The target was the bacterial sulfur reduction protein DsrE: MGKTKTRESEKPTEKDTEKLFVVLCVTGFEKIANARSALMFASLAAAADFKTILFCLQNAVDIMVKGAIEENERPEPGVPTLAQRLEEALEMGVEIQCCTQTMANKHITEDDLIPQVKAAGAMNLIVLATEAEGTLCF

The starting binder was a nanobody (VHH), numbered sequentially along its chain: QVQLQESGGGLVQPGGSLRLSCAASGFAVSSPAMSWVRQAPGEGREWVSSIIGSTGRIYYADSVKGRFTIARDNVKNTLYLLMDSLKSDDTAVYYCARHDPGTNKKSWGQGTQVTVSS

Co-folded model of the target and the binder:
Amino acid sequence: MGKTKTRESEKPTEKDTEKLFVVLCVTGFEKIANARSALMFASLAAAADFKTILFCLQNAVDIMVKGAIEENERPEPGVPTLAQRLEEALEMGVEIQCCTQTMANKHITEDDLIPQVKAAGAMNLIVLATEAEGTLCF
Amino acid sequence: QVQLQESGGGLVQPGGSLRLSCAASGFAVSSPAMSWVRQAPGEGREWVSSIIGSTGRIYYADSVKGRFTIARDNVKNTLYLLMDSLKSDDTAVYYCARHDPGTNKKSWGQGTQVTVSS
Repeated sequence: MGKTKTRESEKPTEKDTEKLFVVLCVTGFEKIANARSALMFASLAAAADFKTILFCLQNAVDIMVKGAIEENERPEPGVPTLAQRLEEALEMGVEIQCCTQTMANKHITEDDLIPQVKAAGAMNLIVLATEAEGTLCF
Repeated sequence: QVQLQESGGGLVQPGGSLRLSCAASGFAVSSPAMSWVRQAPGEGREWVSSIIGSTGRIYYADSVKGRFTIARDNVKNTLYLLMDSLKSDDTAVYYCARHDPGTNKKSWGQGTQVTVSS
């Protein structure tokens, strides 16, 4: 099937365009290398033409609070920063969701999150994982 | 208004070379992440290569690594895919895509046919 130039019909067929990949991240600043890996693999899944969701639970939610990376990350020479990995993931179209229950438990509101990050309920993660072609956990 | 138009496809013999172009309008080609994706008849889409706008980081599928090169020309506002050492398995329609930051939305071009056969 050929593709037309962009407009409202940006997808060829639903079957051809809606492969879903989910990355679950539960680690935060306590283990930045794991959070960097979650973001990297989310970017790679998006590059591989998956619709990609990075779902943040527990300490991973802290990363998505405005200003938190600047306050908590100490960059190492020769190592990609968490900030860079986040920016790359967002540019690749990774949709980042934070668990509303975790946010409530930590007293984090939607206004506290960086602009492109969304809040989503725990049932949403179950639905996504059920529909996904694959999942990875960090 | 975001628009993408691919060109440069054609019929080529195995081992040959082609340069695909993706002319962009409505945005600067250097600003977003951009990708090449291909689709052979009767198959799903296969990602080929991406370039990240902010960092310039480039990714290739293993199947094309070392043979294909993604590049941008900011003056012409055009994304390129330089294809060398072409194989019959590279036969496909090649699409250029612009990634919308923070969403799963992409803007696609119309595609250009590449056919590798003797």

All structures and effects on binding described here were computed rather than measured.

## Variant 1: T103S

The replacement T103S, in the binder's CDR3, left predicted affinity essentially unchanged. Thr103 had only grazed the target's Gly93 and Val94, and serine kept a light touch on Gly93, so the threonine methyl group apparently contributed little. Binder Arg45 gained packing against target Pro12, but the starting design remained the baseline.

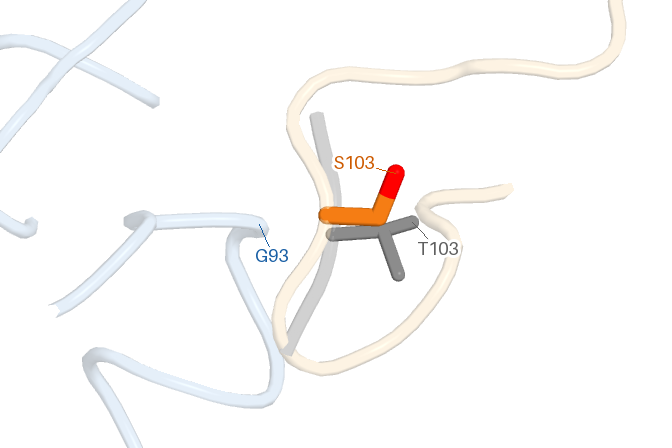
T103S is shown beside target Gly93, with the old side chain in gray, the new one in orange and the target in blue. The close-ups each come from a single predicted structure, whose polar contacts are dashed; only those that persist from model to model count as bonds in the text.

## Variant 2: R57L

With R57L in CDR2, the modelled interaction got weaker. Arg57 had packed against the target's Glu88 and formed a salt bridge with it, while lying close to the like-charged Arg85. Leucine hardly reached either helix residue, and the binder shifted. Losing the salt bridge probably outweighed any relief from repulsion, and Arg57 was retained.

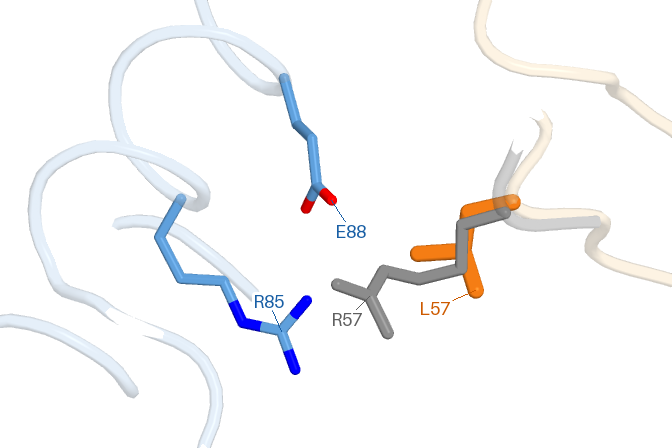
R57L is shown with target Arg85 and Glu88.

## Variant 3: K106S

K106S, in CDR3, decreased predicted affinity. Lys106 had formed a salt bridge with Asp49 in a target loop, whereas the short, neutral serine made only glancing contact with target Glu14. The pose moved, and binder Asn104 gained a backbone hydrogen bond with target Gly93. That apparently did not make up for the lost charge pair, and the replacement was dropped.

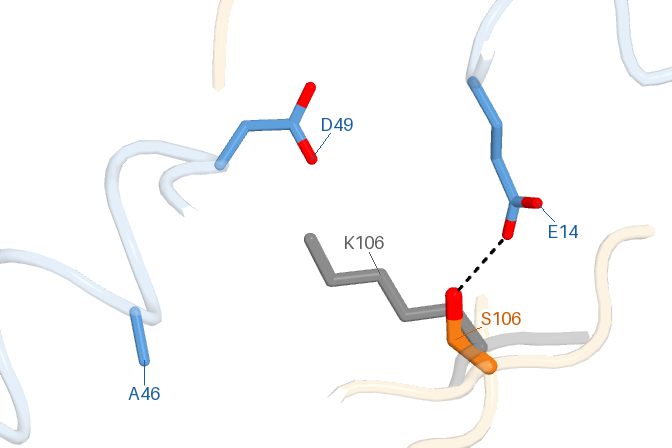
K106S is shown with target Glu14, Ala46 and Asp49.

## Variant 4: T103N

The CDR3 replacement T103N increased predicted affinity and became the new baseline. The residue's own contacts did not explain the gain, since asparagine, like threonine, only brushed target Gly93. The binder did settle differently, however. Its framework Tyr95 packed against target Lys11 and hydrogen-bonded to that residue's backbone, while its Arg45 packed against target Pro12. The Pro12 contact had also appeared with T103S to no benefit, which made the new pose and the Tyr95 contacts the likelier causes.

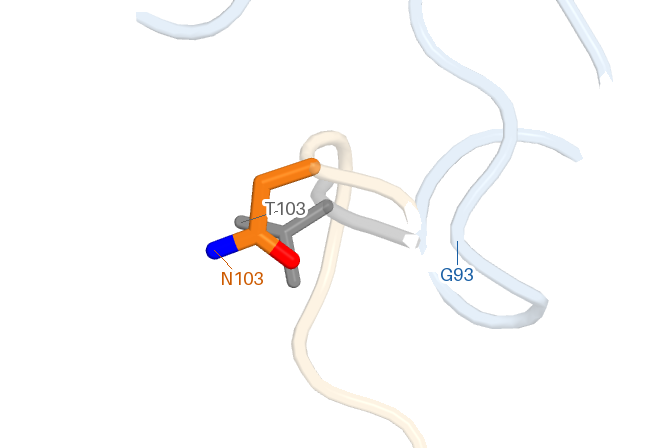
T103N is shown beside target Gly93.

## Variant 5: P101R

P101R, also in CDR3, made the modelled interaction stronger. Pro101 had rested lightly against the target's Leu90, Glu91 and Gly93. Arginine formed a salt bridge with target Glu87, packed against Leu90 and hydrogen-bonded to Gln116. Its long aliphatic stem and charged tip seemed well matched to a hydrophobic residue flanked by polar partners. Although binder Tyr95 lost its hydrogen bond to target Lys11, the baseline became P101R+T103N.

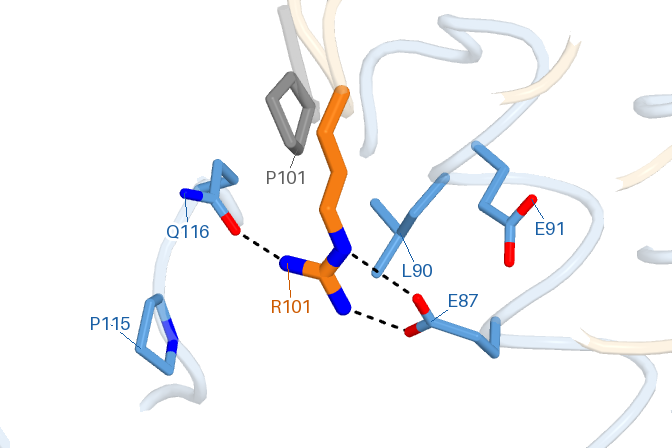
P101R is shown with target Glu87, Leu90, Glu91, Pro115 and Gln116.

## Variant 6: I52N

After I52N was introduced in CDR2, predicted affinity increased. Ile52 had packed against Glu88 and Met92 on the target helix. Asparagine, similar in size but polar, kept both contacts and added a hydrogen bond to the Glu88 backbone.

Nearby, binder Ser50 traded contact with target Met92 for packing against Ala47 and a hydrogen bond to its backbone, and binder Trp47 gained contact with target Asp49. Binder Ala33 and Arg57 lost packing against target Glu91 and Glu88, respectively. The added hydrogen bonds plausibly outweighed these losses, and I52N+P101R+T103N was carried forward as the baseline.

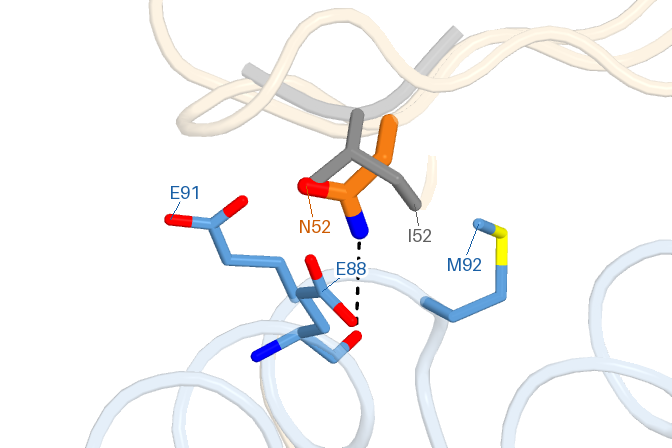
I52N is shown with target Glu88, Glu91 and Met92.

## Variant 7: R101Y

R101Y, in CDR3, sharply decreased predicted affinity and was not kept. Arg101 had engaged the target's Glu87, Leu90 and Gln116. The tyrosine variant could not be placed reliably on the target, so it offered no new contacts to interpret. A rigid, neutral ring cannot form the Glu87 salt bridge, which may have been part of the cause.

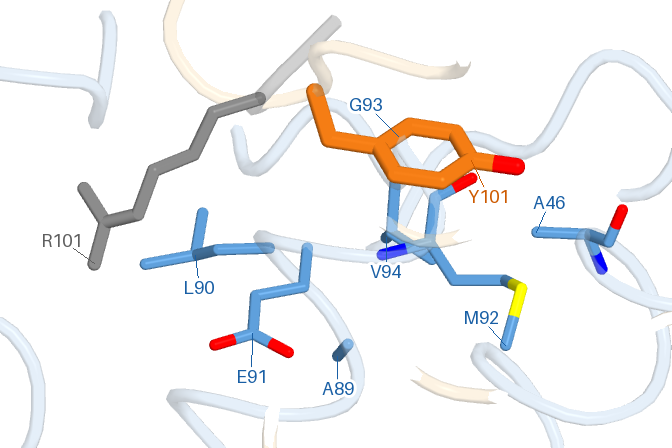
R101Y is laid onto the baseline pose, near target residues including Leu90, Glu91, Met92 and Gly93.

## Variant 8: Y59H

With Y59H in CDR2, the modelled interaction was about as strong as before. Tyr59 had packed against the target's Leu44, Ala47 and Met92. The smaller histidine kept Leu44 and Ala47, while binder Ser50 picked up contact with Met92. Either ring seemed able to cover this hydrophobic patch, and the baseline kept its tyrosine.

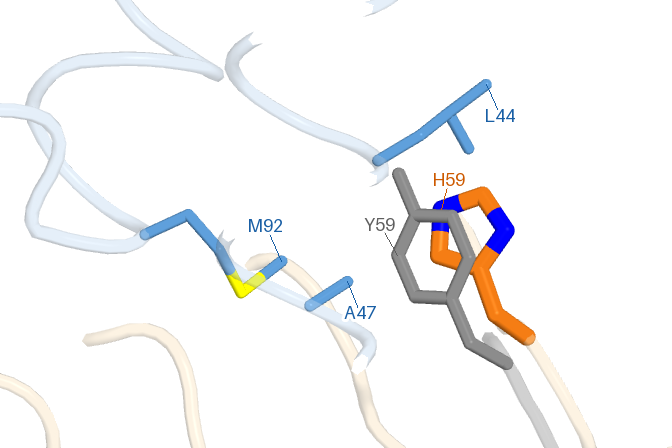
Y59H is shown with target Leu44, Ala47 and Met92.

## Variant 9: T55R

The CDR2 replacement T55R made no appreciable difference to predicted affinity. Thr55 had packed against the target's Gln84 and Glu88 and hydrogen-bonded to Glu88. Arginine exchanged these contacts for a salt bridge with Glu88. The trade appeared even, perhaps because that glutamate already had a positive partner in binder Arg57, and Thr55 stayed.

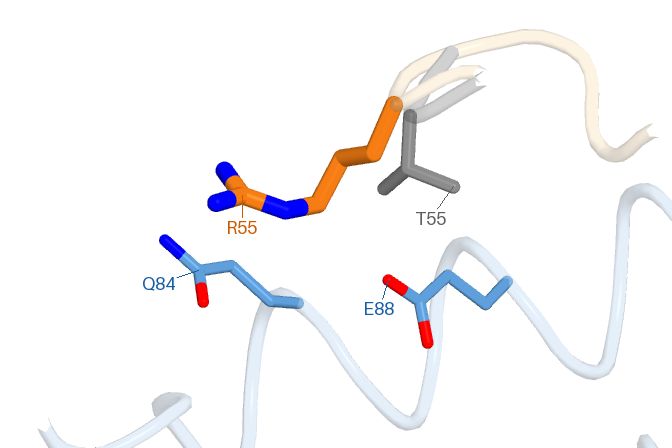
T55R is shown with target Gln84 and Glu88.

## Variant 10: K106F

K106F, in CDR3, made the modelled interaction much weaker. Phenylalanine scarcely met target Asp49, the lysine's salt-bridge partner, and the pose changed. Binder Ser50 lost its hold on target Ala47, and binder Asn103 lost a backbone hydrogen bond that it had by then formed with target Gly93. Renewed packing by binder Ala33 and Arg57 did not compensate. Together with K106S, this suggested that the positive charge mattered here, and Lys106 was retained.

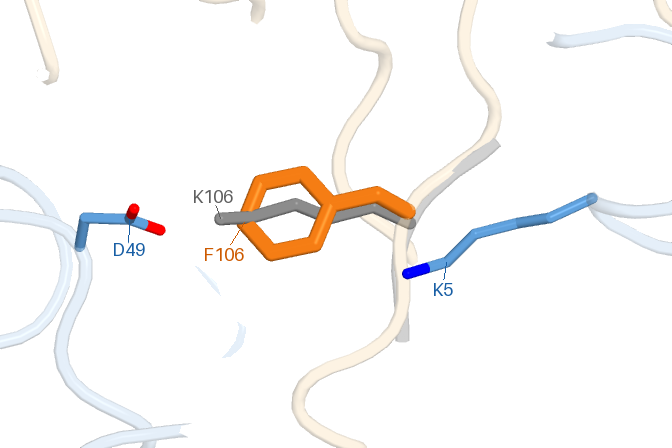
K106F is shown with target Lys5 and Asp49.

## Variant 11: S50G

When S50G was made in CDR2, predicted affinity decreased steeply. Ser50 had packed against target Ala47 and hydrogen-bonded to its backbone, but glycine made no lasting contact. Binder Trp47 also lost packing against target Asp49, and binder Asn52 and Tyr59 both came away from target Met92. The small serine side chain thus appeared to support its neighbors as well as make its own bond, and it stayed in the baseline.

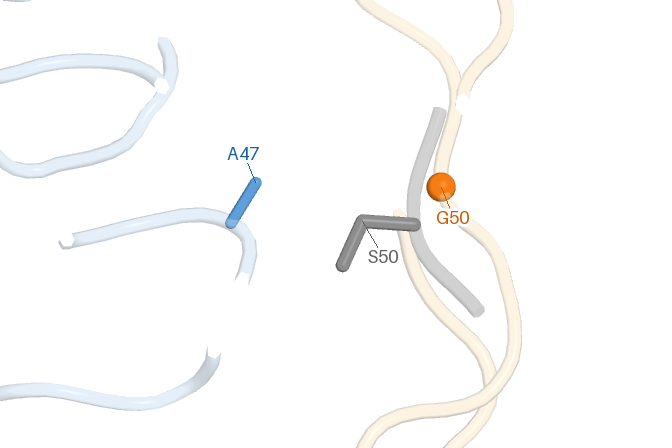
S50G is shown beside target Ala47.

## Variant 12: R101F

R101F, in CDR3, left the modelled interaction far weaker and was discarded. As with tyrosine, no dependable binding pose emerged to compare with the arginine's contacts at target Glu87, Leu90 and Gln116. Because phenylalanine lacks a hydroxyl, that group was unlikely to explain the tyrosine result. Ring bulk and the loss of arginine's polar contacts both remained possible causes.

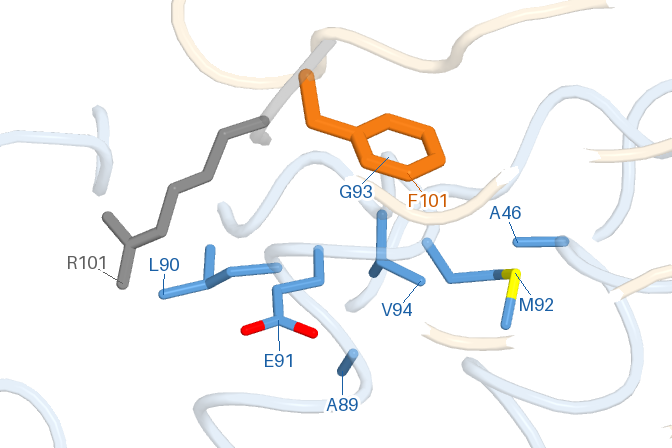
R101F is laid onto the baseline pose, near target residues including Ala46, Leu90, Glu91 and Val94.

## Variant 13: H99S

The CDR3 replacement H99S decreased predicted affinity. His99 had both packed against target Met92 and hydrogen-bonded to its backbone, while serine preserved only the packing. Carbonyl groups at the end of a helix are often free to accept hydrogen bonds, but serine was probably too short to reach this one. His99 was kept.

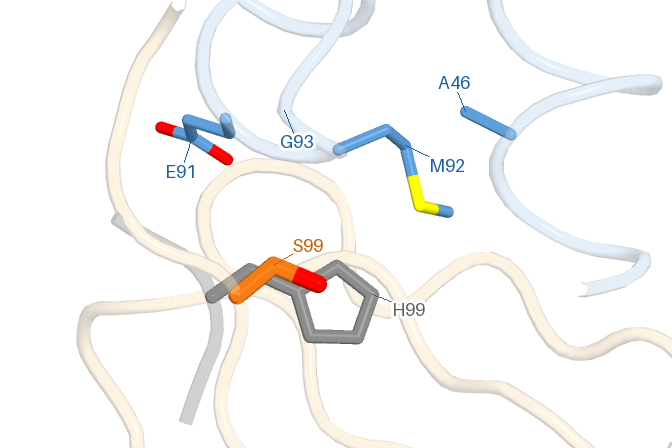
H99S is shown with target Ala46, Glu91, Met92 and Gly93.

## Variant 14: N103F

With N103F in CDR3 came a large decrease in predicted affinity. Phenylalanine packed against the target's strand residues Lys51, Thr52, Ile53 and Glu95, but the backbone hydrogen bond between binder Asn103 and target Gly93 disappeared. Binder Ser50 also lost target Ala47, and binder Trp47 lost target Asp49, although the binder's Ala33, Arg45 and Arg57 gained packing. Accommodating the ring apparently disturbed more valuable contacts than it created, so Asn103 remained.

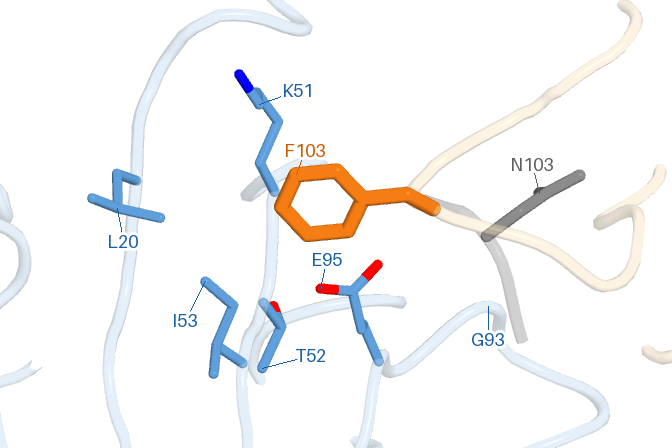
N103F is shown with target Leu20, Lys51, Thr52, Ile53, Gly93 and Glu95.

## Variant 15: R57W

R57W, in CDR2, weakened the modelled interaction and was not adopted. Tryptophan packed against target Arg85, removing the close approach of two positive charges, but gave up the salt bridge with target Glu88. As with leucine, the result suggested that this bridge was worth more than a neutral side chain next to Arg85.

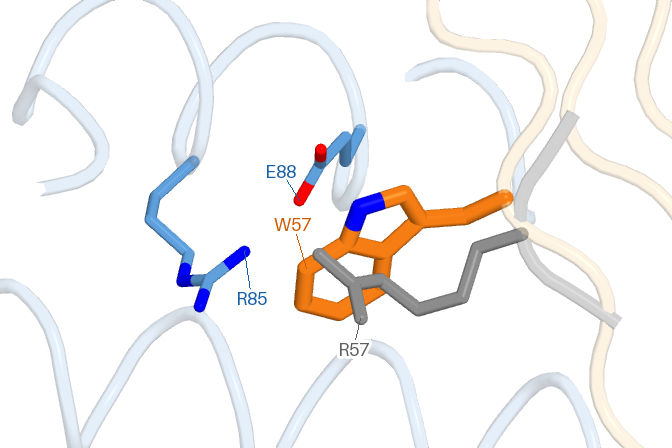
R57W is shown with target Arg85 and Glu88.

## Variant 16: R101I

Following the CDR3 replacement R101I, predicted affinity decreased greatly, and the baseline stood. Isoleucine, like the two aromatic residues, yielded no trustworthy pose, so the problem was not confined to rings. All three removed the polar contacts with target Glu87 and Gln116. Proline had lacked those too and still allowed a defined pose, so the shape of the binder's loop may also have mattered.

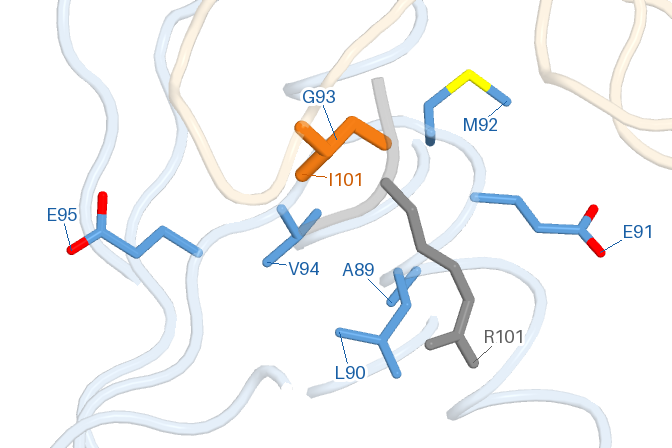
R101I is laid onto the baseline pose, near target residues including Leu90, Glu91, Gly93 and Glu95.

## Variant 17: G102D

G102D, in CDR3, gave a weaker modelled interaction and was set aside. Aspartate kept the glycine's backbone hydrogen bond with target Leu90 and added packing against target Gln116, but binder Arg101 lost its hydrogen bond to that glutamine. The new acidic side chain may have crowded the arginine or drawn it away from this partner.

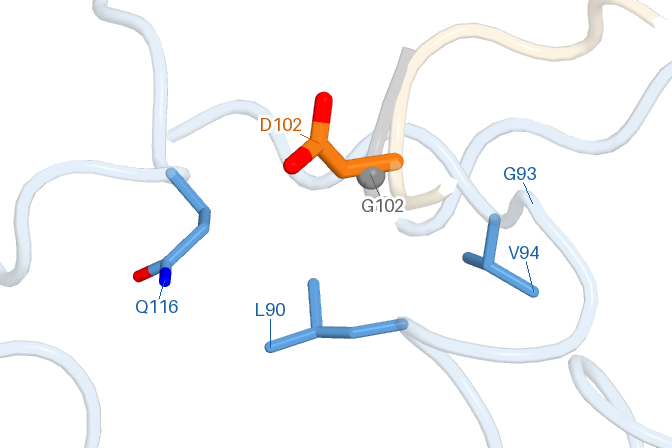
G102D is shown with target Leu90, Gly93, Val94 and Gln116.

## The final design

The best design overall was I52N+P101R+T103N. Its predicted affinity was far higher than that of the starting nanobody, and its interface was modelled with confidence.

Its sequence was: QVQLQESGGGLVQPGGSLRLSCAASGFAVSSPAMSWVRQAPGEGREWVSSINGSTGRIYYADSVKGRFTIARDNVKNTLYLLMDSLKSDDTAVYYCARHDRGNNKKSWGQGTQVTVSS

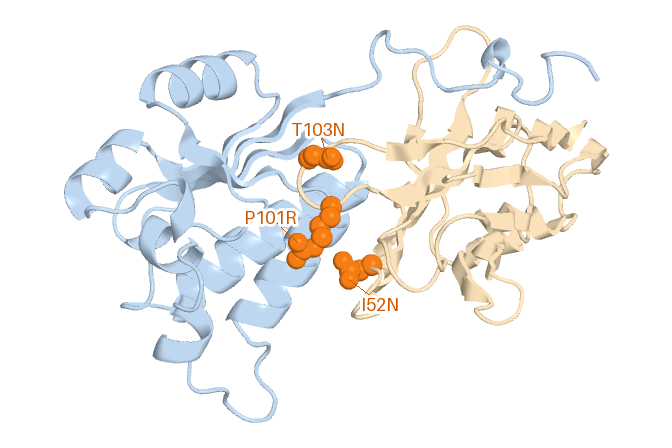
The whole final complex is shown with the target in pale blue, the binder in pale orange and the side chains of I52N+P101R+T103N as orange spheres.

## What DsrE asked of a binder

The predictions favored positive side chains opposite the target's acidic residues: binder Arg101 at Glu87, Arg57 at Glu88 and Lys106 at Asp49. Every neutral alternative tried at these positions gave lower predicted affinity, whereas a second arginine facing Glu88, at binder position 55, added nothing.

They also favored polar residues that could reach the target's backbone, with binder Ser50 bonding to Ala47, Asn52 to Glu88 and His99 to Met92. Where the CDR3 backbone paired with target Leu90 and Gly93, glycine was preferred at binder position 102 and asparagine at 103. Binder position 59 accepted either tyrosine or histidine over target Leu44 and Ala47. The framework residues Arg45, Trp47 and Tyr95 also made contacts in the final model, but were never varied.

The changes to avoid, by these predictions, were trading a salt bridge for hydrophobic bulk, trimming the binder's hydrogen-bonding side chains at 50 and 99, and placing an acid at 102 or a large ring at 103.